Fitting a nanobody to a MerR-type domain from Lysinibacillus

A surface that mixes greasy side chains with charged ones poses a double problem: a binder must cover the nonpolar atoms while giving any charge it takes out of water a suitable partner. The site studied here, on an HTH MerR-type domain-containing protein from Lysinibacillus, was of this kind, with hydrophobic and basic residues on its helices and acidic residues in its loops. All structures and binding effects were computed with a model, and none was measured.

Target sequence: MKMNVKEVVKFTGRCKTVVYDHIGKIRLMDETFAYDENGDTYFSTVELAAYKKMLETIDITRSILKGIVALFKTLGKYEYLNDK

Starting nanobody: QVQLQESGGGLVQAGGSLRLSCAASGSDSRIRRGGWYRQAPGKQRELVAVIRSRLTLYADSVKGRFTISRDNAKNTVYLQMDSLRPEDTAVYYCNARMDDDPSRSYWGQGTQVTVSS

A model of the two together, with the target as the first chain:
Amino acid sequence: MKMNVKEVVKFTGRCKTVVYDHIGKIRLMDETFAYDENGDTYFSTVELAAYKKMLETIDITRSILKGIVALFKTLGKYEYLNDK
Amino acid sequence: QVQLQESGGGLVQAGGSLRLSCAASGSDSRIRRGGWYRQAPGKQRELVAVIRSRLTLYADSVKGRFTISRDNAKNTVYLQMDSLRPEDTAVYYCNARMDDDPSRSYWGQGTQVTVSS
Repeated sequence: MKMNVKEVVKFTGRCKTVVYDHIGKIRLMDETFAYDENGDTYFSTVELAAYKKMLETIDITRSILKGIVALFKTLGKYEYLNDK
Repeated sequence: QVQLQESGGGLVQAGGSLRLSCAASGSDSRIRRGGWYRQAPGKQRELVAVIRSRLTLYADSVKGRFTISRDNAKNTVYLQMDSLRPEDTAVYYCNARMDDDPSRSYWGQGTQVTVSS
């Protein structure tokens, strides 16, 4: 299952501008984030779960960077935080 | 081979400013993603700032005080550091990925920034 950005907006309650800003910042660290096989922006099930954890972390800490750290921890992709 | 040349480090009093520069040479390729990391003694290296196109990301501890920018004509990435604090003392490392091979990253040798109280 995968979700496009309109579906992500509905499920997370965050506006489209915020979701795209987050995607762009995540892609600074992992350029492959949230793409389907055609190169369109879609969240996989595991990416959506990680993004929800990111949003929860941002709400608690008021820090996008800590949210992105939580996203990569949930994805098991710690190496993307310290460009290898 | 691509080489990253850092400059602008040194000793500065708390509250002062420094501007770090990182110029890519040894290739006709342009910087795709530029970044600055830092490492203080006894600590892990941490992200300070990264930039690609118009998108930026900053460490919480530097947001509002540091500004990353780029000059494509000079193939250079900058870190403007204002309102410096003693805890900013670290070796600062430039990091870049180039347009011709975005899977390969390059690192500078590091430049010392020391902020005295």

Residues were numbered sequentially along each chain, without an antibody numbering scheme. At the start, binder R32 and R52 formed salt bridges with target E31. Binder R33 and R97 did the same with target D83, which also touched binder N95 and W107. In CDR2, V50, L55 and L57 lay against the target helices, while framework D60 hydrogen-bonded to target S63. Each nanobody mutant was made from, and compared with, the best sequence so far, called the working design.

1. R33A with A59S was predicted to bind far more weakly, and the starting nanobody remained the working design. Binder R33, in CDR1, had linked the backbone of target L28 to the carboxylate of target D83, whereas binder A59 only grazed target L65. Alanine offers neither the reach nor the charge of arginine, making R33A the likelier cause, although the mutant could not be placed reliably on the target.

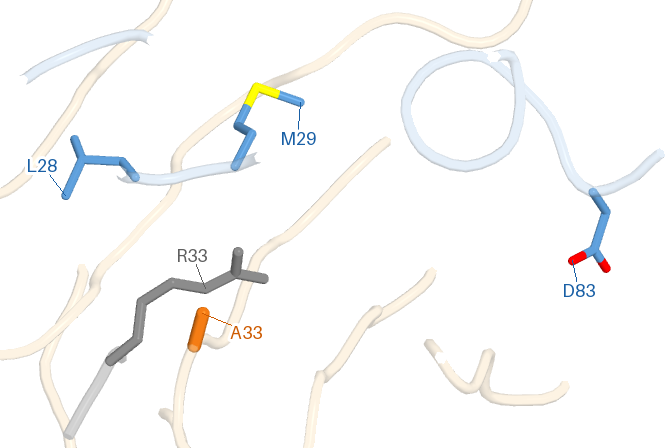
Binder R33A near target L28, M29 and D83, with the old side chain in gray, the new one in orange and target residues in blue. Only one of the repeated predictions is pictured each time, with dashes for its possible hydrogen bonds; the text counts only contacts that most of the models share.

2. Combining R33K and R52I was predicted to destabilize the complex greatly, and no dependable structure emerged. Isoleucine at CDR2 position 52 removed the charge that had paired with target E31. Lysine kept the charge at binder position 33, but lacks the flat guanidinium group that lets arginine donate hydrogen bonds in several directions. Either loss could have mattered.

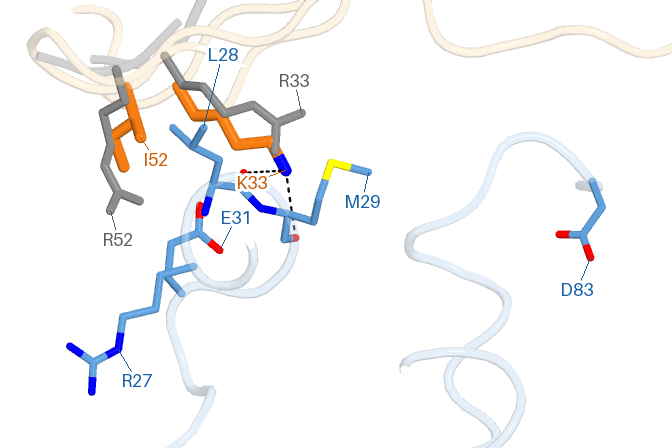
Binder R33K and R52I with target R27, L28, M29, E31 and D83.

3. The CDR2 mutations S53A and L55G were predicted to impair binding severely. Binder S53 had no consistent partner, but L55 had rested on target G24 and L28. A helical glycine leaves room for a visiting side chain, and L55G probably left that space empty while loosening the loop. The mutant's orientation remained uncertain.

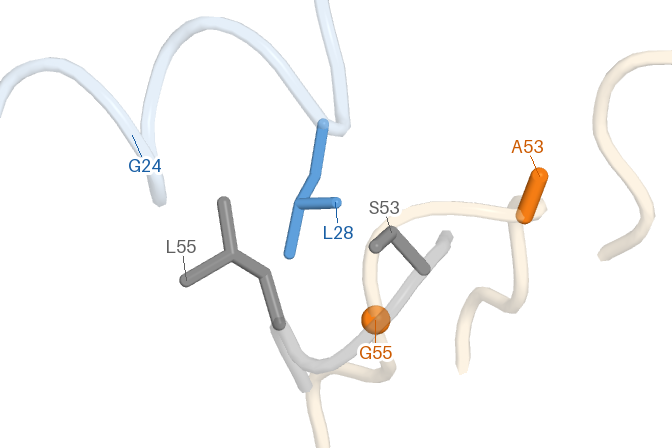
Binder L55G and S53A with target G24 and L28.

4. The mutant carrying T56S and L57I was predicted to bind more weakly. Binder T56 had brushed target K25 and L28, and binder L57 had nestled against target L65 and I68. Isoleucine matches leucine in size but branches closer to the backbone, so it may have fitted this patch less well. Without a trustworthy model of the complex, that remained an inference.

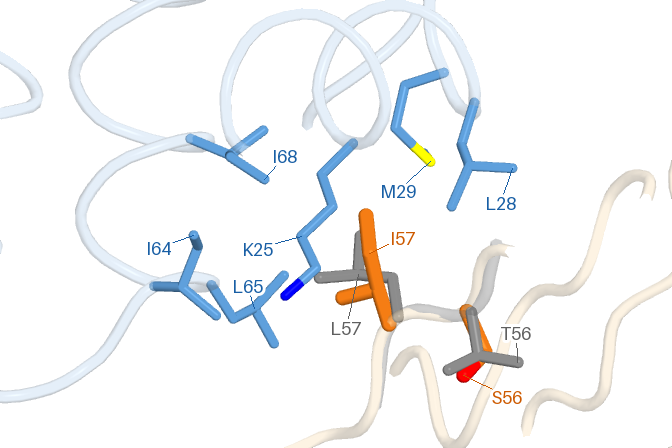
Binder L57I and T56S among target K25, L28, M29, I64, L65 and I68.

5. Much weaker binding was predicted for R52F with A59V, and the docking was unresolved. Phenylalanine retained bulk at binder position 52 but could not replace the salt bridge to target E31. Valine also enlarged a binder side chain lying close to target L65, so the lost charge was not the only suspect.

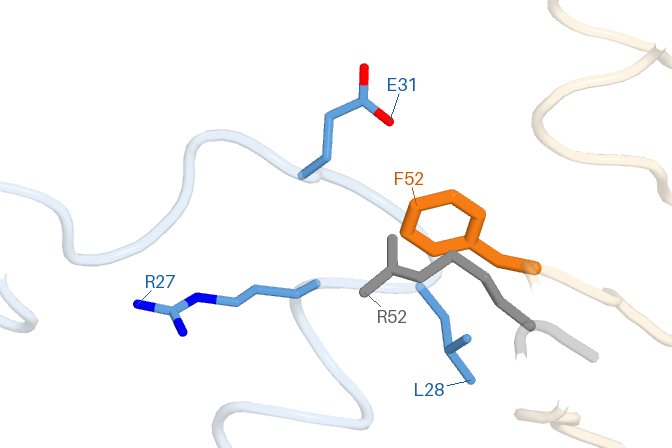
Binder R52F beside target R27, L28 and E31.

6. R52F, now paired with S105Y in CDR3, was predicted to destabilize the complex strongly. Binder S105 had only skimmed target D83, and the mutant again had no clear binding geometry. A similar result with different companions pointed toward the lost salt bridge to target E31, although R52F was never tested alone.

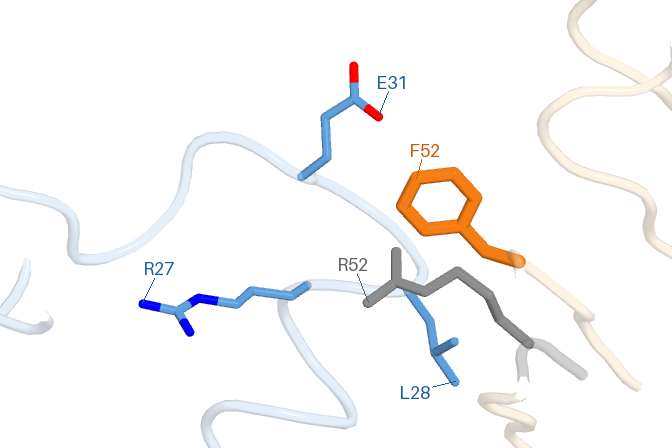
Target R27, L28 and E31 around binder R52F.

7. Together, R33H and R52T were predicted to impair binding greatly. The arginines had served target D83 and E31, respectively. Histidine is shorter and mostly neutral, and threonine is small and uncharged, so both acids probably lost a partner. The model found no convincing arrangement, and the working design was still the starting one.

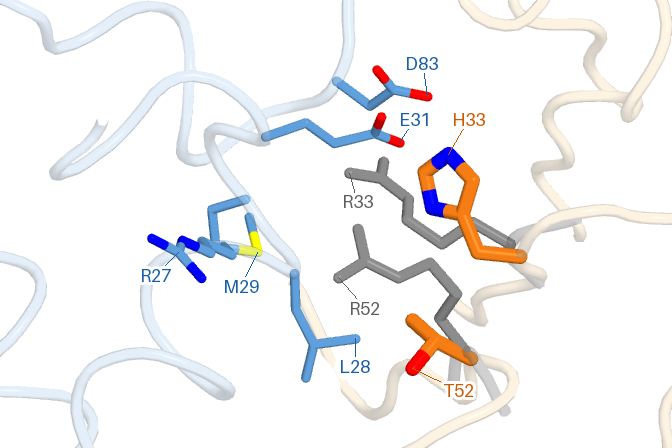
Binder R33H and R52T, laid onto the earlier design's pose, with target R27, L28, M29, E31 and D83.

8. I51M with D99N was predicted to bind more tightly and became the working design. Binder residue 51, in CDR2, only grazed target L28 before and after, and residue 99, in CDR3, had no lasting contact in either form. Elsewhere, binder R32 settled against target E31. Contacts at the mutated positions did not explain the gain, though removing a negative charge may have eased the approach to the target's acids.

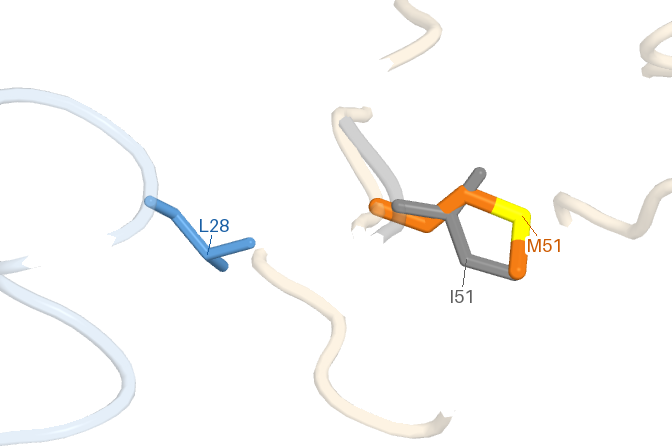
Binder I51M next to target L28.

9. Introducing R33Q and L57I was predicted to destabilize the complex severely, leaving its geometry in doubt. Glutamine can donate hydrogen bonds but cannot reproduce the salt bridge from binder R33 to target D83. The leucine that had met target I68 was reshaped at the same time, so both mutations may have contributed.

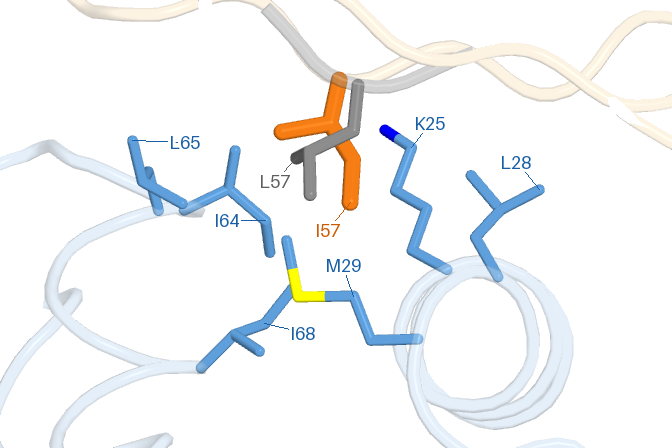
Binder L57I with target K25, L28, M29, I64, L65 and I68.

10. The reversion M51I, together with L55V, was predicted to improve binding, and the working design now carried L55V and D99N. Binder residue 51 stayed marginal. Valine kept leucine's contacts with target G24 and L28 and added target K25, which also gained a hydrogen bond from the backbone of binder T56. Binder R33 and R52 fitted more closely against target D83 and E31, respectively. The shorter hydrophobic side chain may have let CDR2 sit nearer the helix.

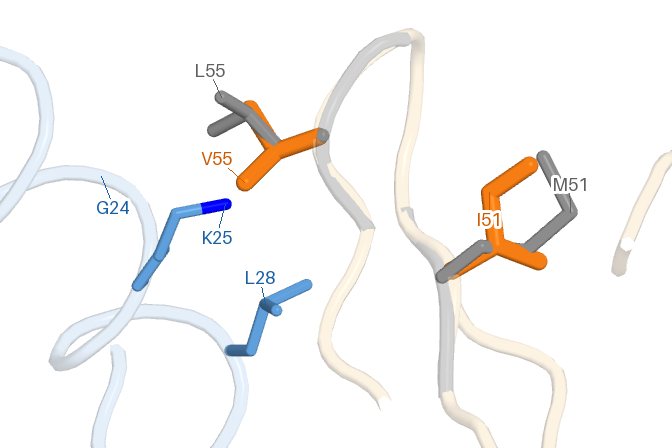
Binder L55V and M51I with target G24, K25 and L28.

11. With T56Q and A59V, the nanobody was predicted to bind far more weakly. Binder V59 gained packing against target L65, but residue 56 lost its backbone hydrogen bond to target K25, and binder N95 no longer pressed against target D83. A side-chain change can break a backbone bond by shifting a loop, which may have happened here. The added hydrophobic contact did not compensate.

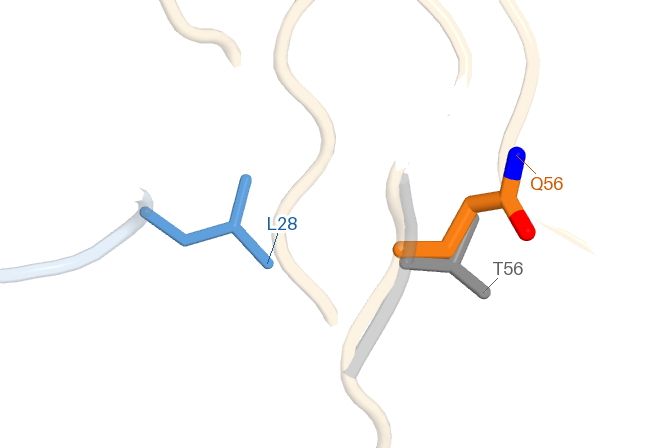
Binder T56Q near target L28.

12. L57A plus N95S was predicted to impair binding heavily. Binder L57 had covered target L65 and I68, while N95, in CDR3, had touched and hydrogen-bonded to target D83. Shortening both probably withdrew support from the hydrophobic and acidic regions at once, though the mutant's placement was too uncertain to show this.

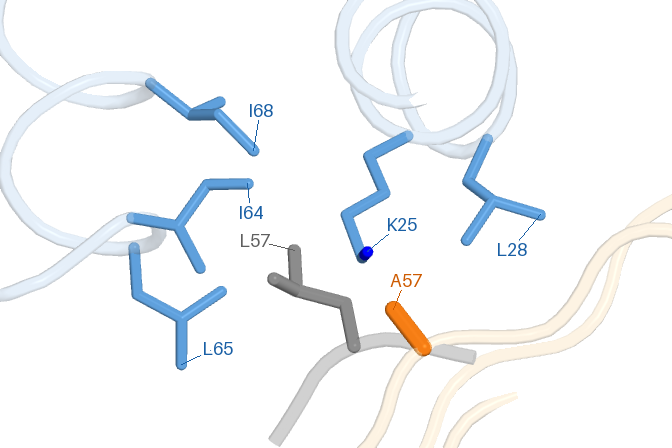
Binder L57A with target K25, L28, I64, L65 and I68.

13. V50L and D101N were predicted to stabilize the complex, and both joined the working design. In CDR2, valine had reached only target L28, whereas the longer leucine also reached M29. Binder R97 gained a hydrogen bond to the backbone of target M29, and binder R33 shifted its packing from target D83 to L28 while keeping its salt bridge. Fuller coverage of the hydrophobic patch was a plausible cause. Binder residue 101 made no steady contact in either form, but removing its charge may also have helped.

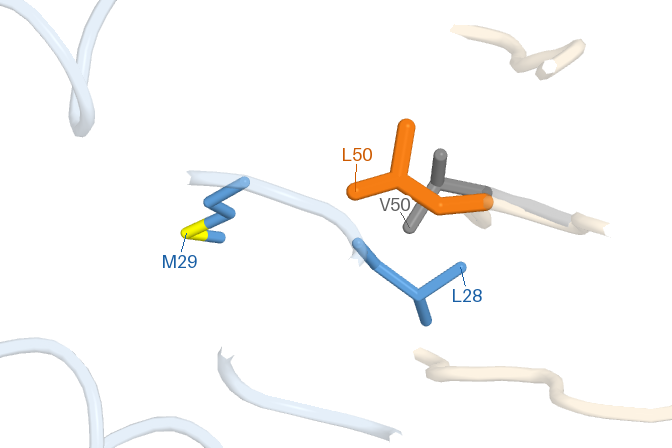
Binder V50L beside target L28 and M29.

14. Pairing L57I with N95H gave a mutant predicted to bind much more weakly. Binder residue 57 moved from target I68 to K25, L28 and M29, and histidine lost asparagine's hydrogen bond to target D83. Hydrogen bonds from binder R33 and R97 to the target backbone also vanished, as did one that binder S105 had by then formed with target D83. Touching more residues at position 57 apparently could not offset a disrupted polar network.

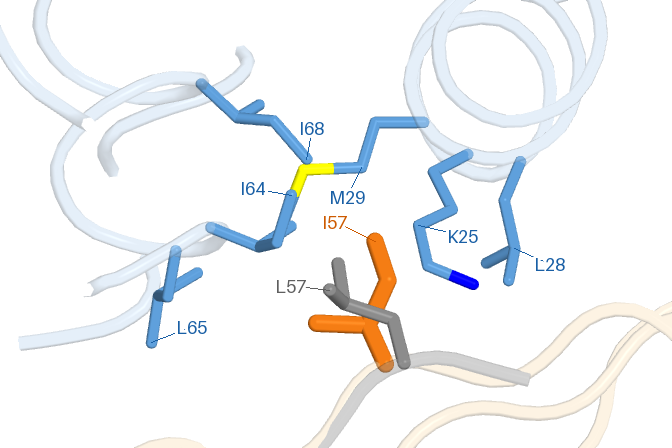
Target K25, L28, M29, I64, L65 and I68 around binder L57I.

15. The reversion L50V, combined with S105N, was predicted to impair binding. Valine gave up target M29, although binder L47 picked up that contact. Asparagine lost serine's hydrogen bonds to target D83 and the backbone of target K84, and D83 also lost its bonds to binder R33 and N95. The result fitted a preference for leucine at 50, serine at 105, or both.

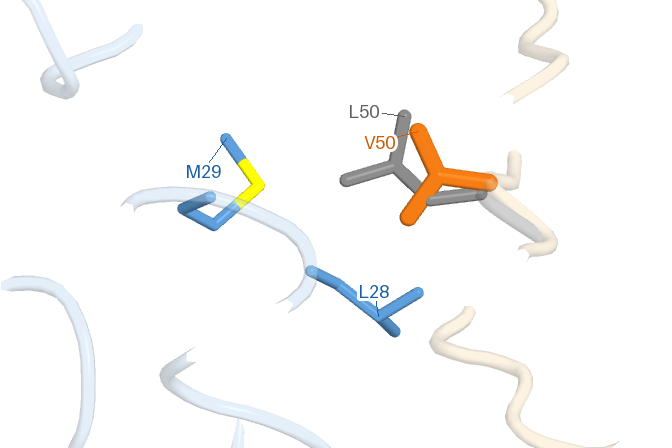
Binder L50V beside target L28 and M29.

16. R52K with N95Y was predicted to destabilize the complex greatly. Lysine preserved the salt bridge to target E31, though not arginine's close packing. Tyrosine made no stable contact in place of the hydrogen bond to target D83, and binder R97 and S105 lost their hydrogen bonds to target M29 and D83, respectively. As with histidine, a ring at position 95 may have been too bulky for this network.

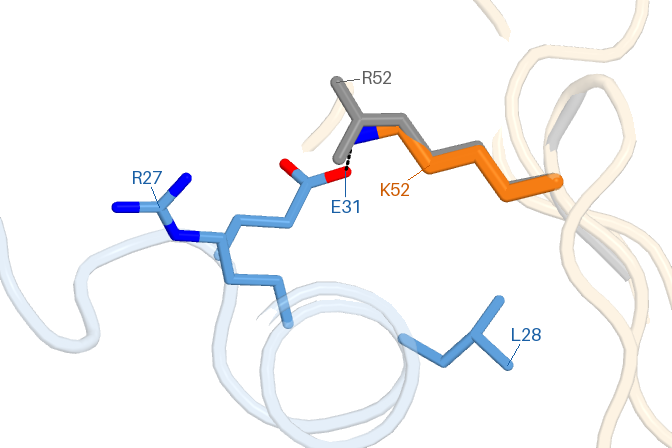
Binder R52K with target R27, L28 and E31.

17. For T56I and R97E, the prediction was far weaker binding. Binder R97 had paired with target D83 and bonded to the backbone of target M29; glutamate instead put a negative charge near target E31. Target D83 also lost its bonds to binder R33 and N95. Repulsion was a likely contributor, but binder residue 56 lost its backbone bond to target K25 as well, just as in the T56Q mutant.

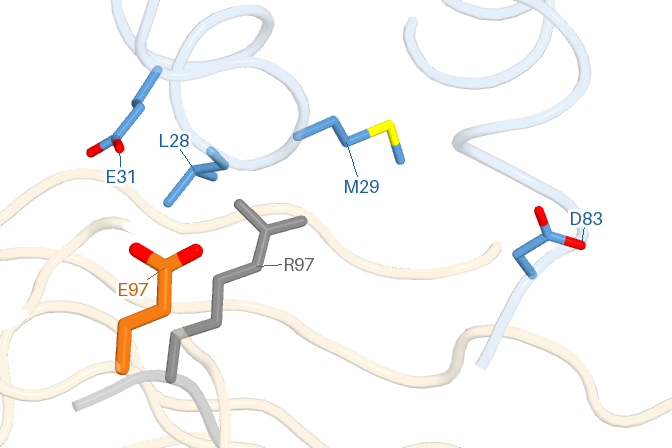
Binder R97E with target L28, M29, E31 and D83.

18. R33H alongside V55S was predicted to impair binding severely, and no reliable complex was obtained. Histidine was unlikely to span target L28 and D83 as arginine had. Serine put a small polar group where valine had covered target G24, K25 and L28, probably sacrificing hydrophobic contact too.

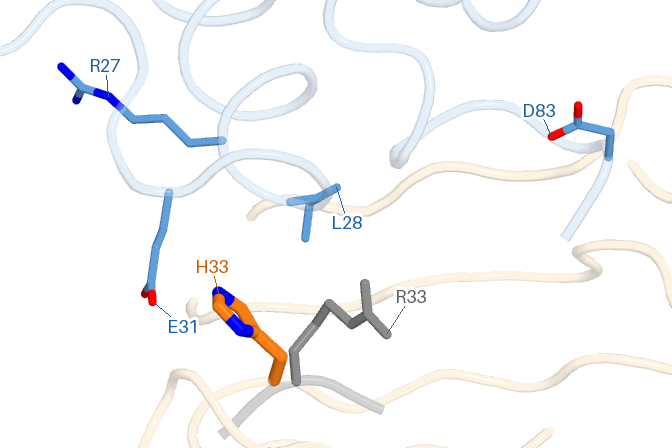
Binder R33H with target R27, L28, E31 and D83.

19. The R32H and N95Y mutant was predicted to bind much more weakly. In CDR1, histidine hydrogen-bonded to target E31 but gave up arginine's salt bridge and packing. Tyrosine again failed to engage target D83, and binder R97 and S105 lost the same hydrogen bonds as in mutant 16. That repetition suggested that N95Y disturbed its neighbours, whatever R32H cost on its own.

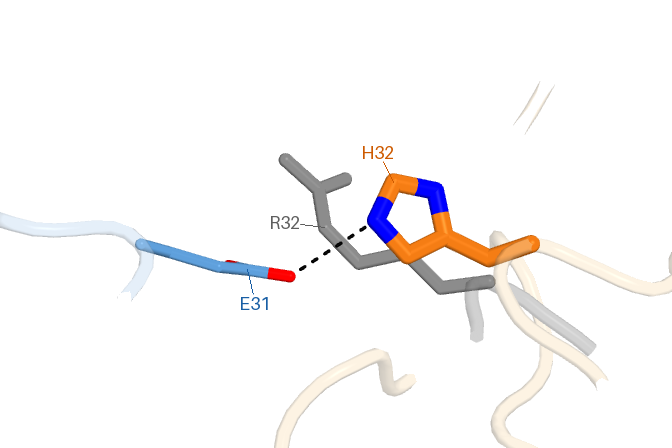
Binder R32H next to target E31.

The best design overall was mutant 13, which differed from the start by V50L, L55V, D99N and D101N. It was predicted to bind far more tightly than the starting nanobody, and its interface was modelled with confidence.

Final nanobody: QVQLQESGGGLVQAGGSLRLSCAASGSDSRIRRGGWYRQAPGKQRELVALIRSRVTLYADSVKGRFTISRDNAKNTVYLQMDSLRPEDTAVYYCNARMNDNPSRSYWGQGTQVTVSS

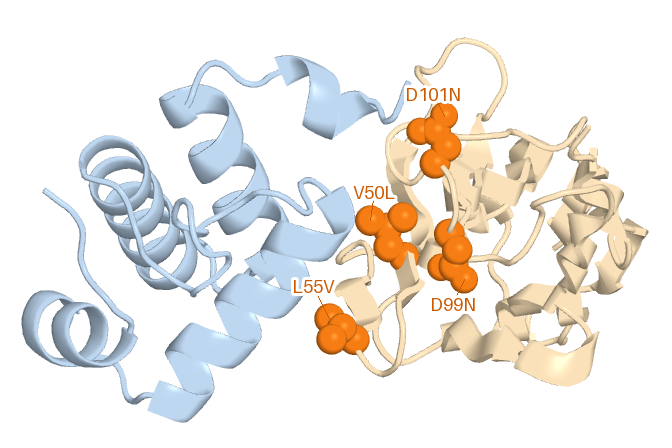
The whole final complex, with the target in pale blue, the binder in pale orange and the side chains that differ from the start as orange spheres.

Against this target, the predictions favored long, positive side chains facing the acidic loops: binder R32 and R52 at target E31, and binder R33 and R97 at target D83 and the backbone of target L28 and M29. Small polar residues, binder N95 and S105, completed the network around that aspartate. Against the helices, they favored aliphatic side chains of matched size, with binder L50 on target L28 and M29, binder V55 on target G24, K25 and L28, and binder L57 on target I68. Binder T56 supplied a backbone bond to target K25, and binder D60, never varied, bonded to target S63.

The predictions argued against replacing those arginines, placing a ring at binder position 95, reducing 55 to glycine or serine, or altering 56 and 57. Neutralizing the CDR3 acids at 99 and 101 accompanied predicted gains without adding direct contact. Because every mutant carried a pair of mutations, these preferences for single positions remained inferences.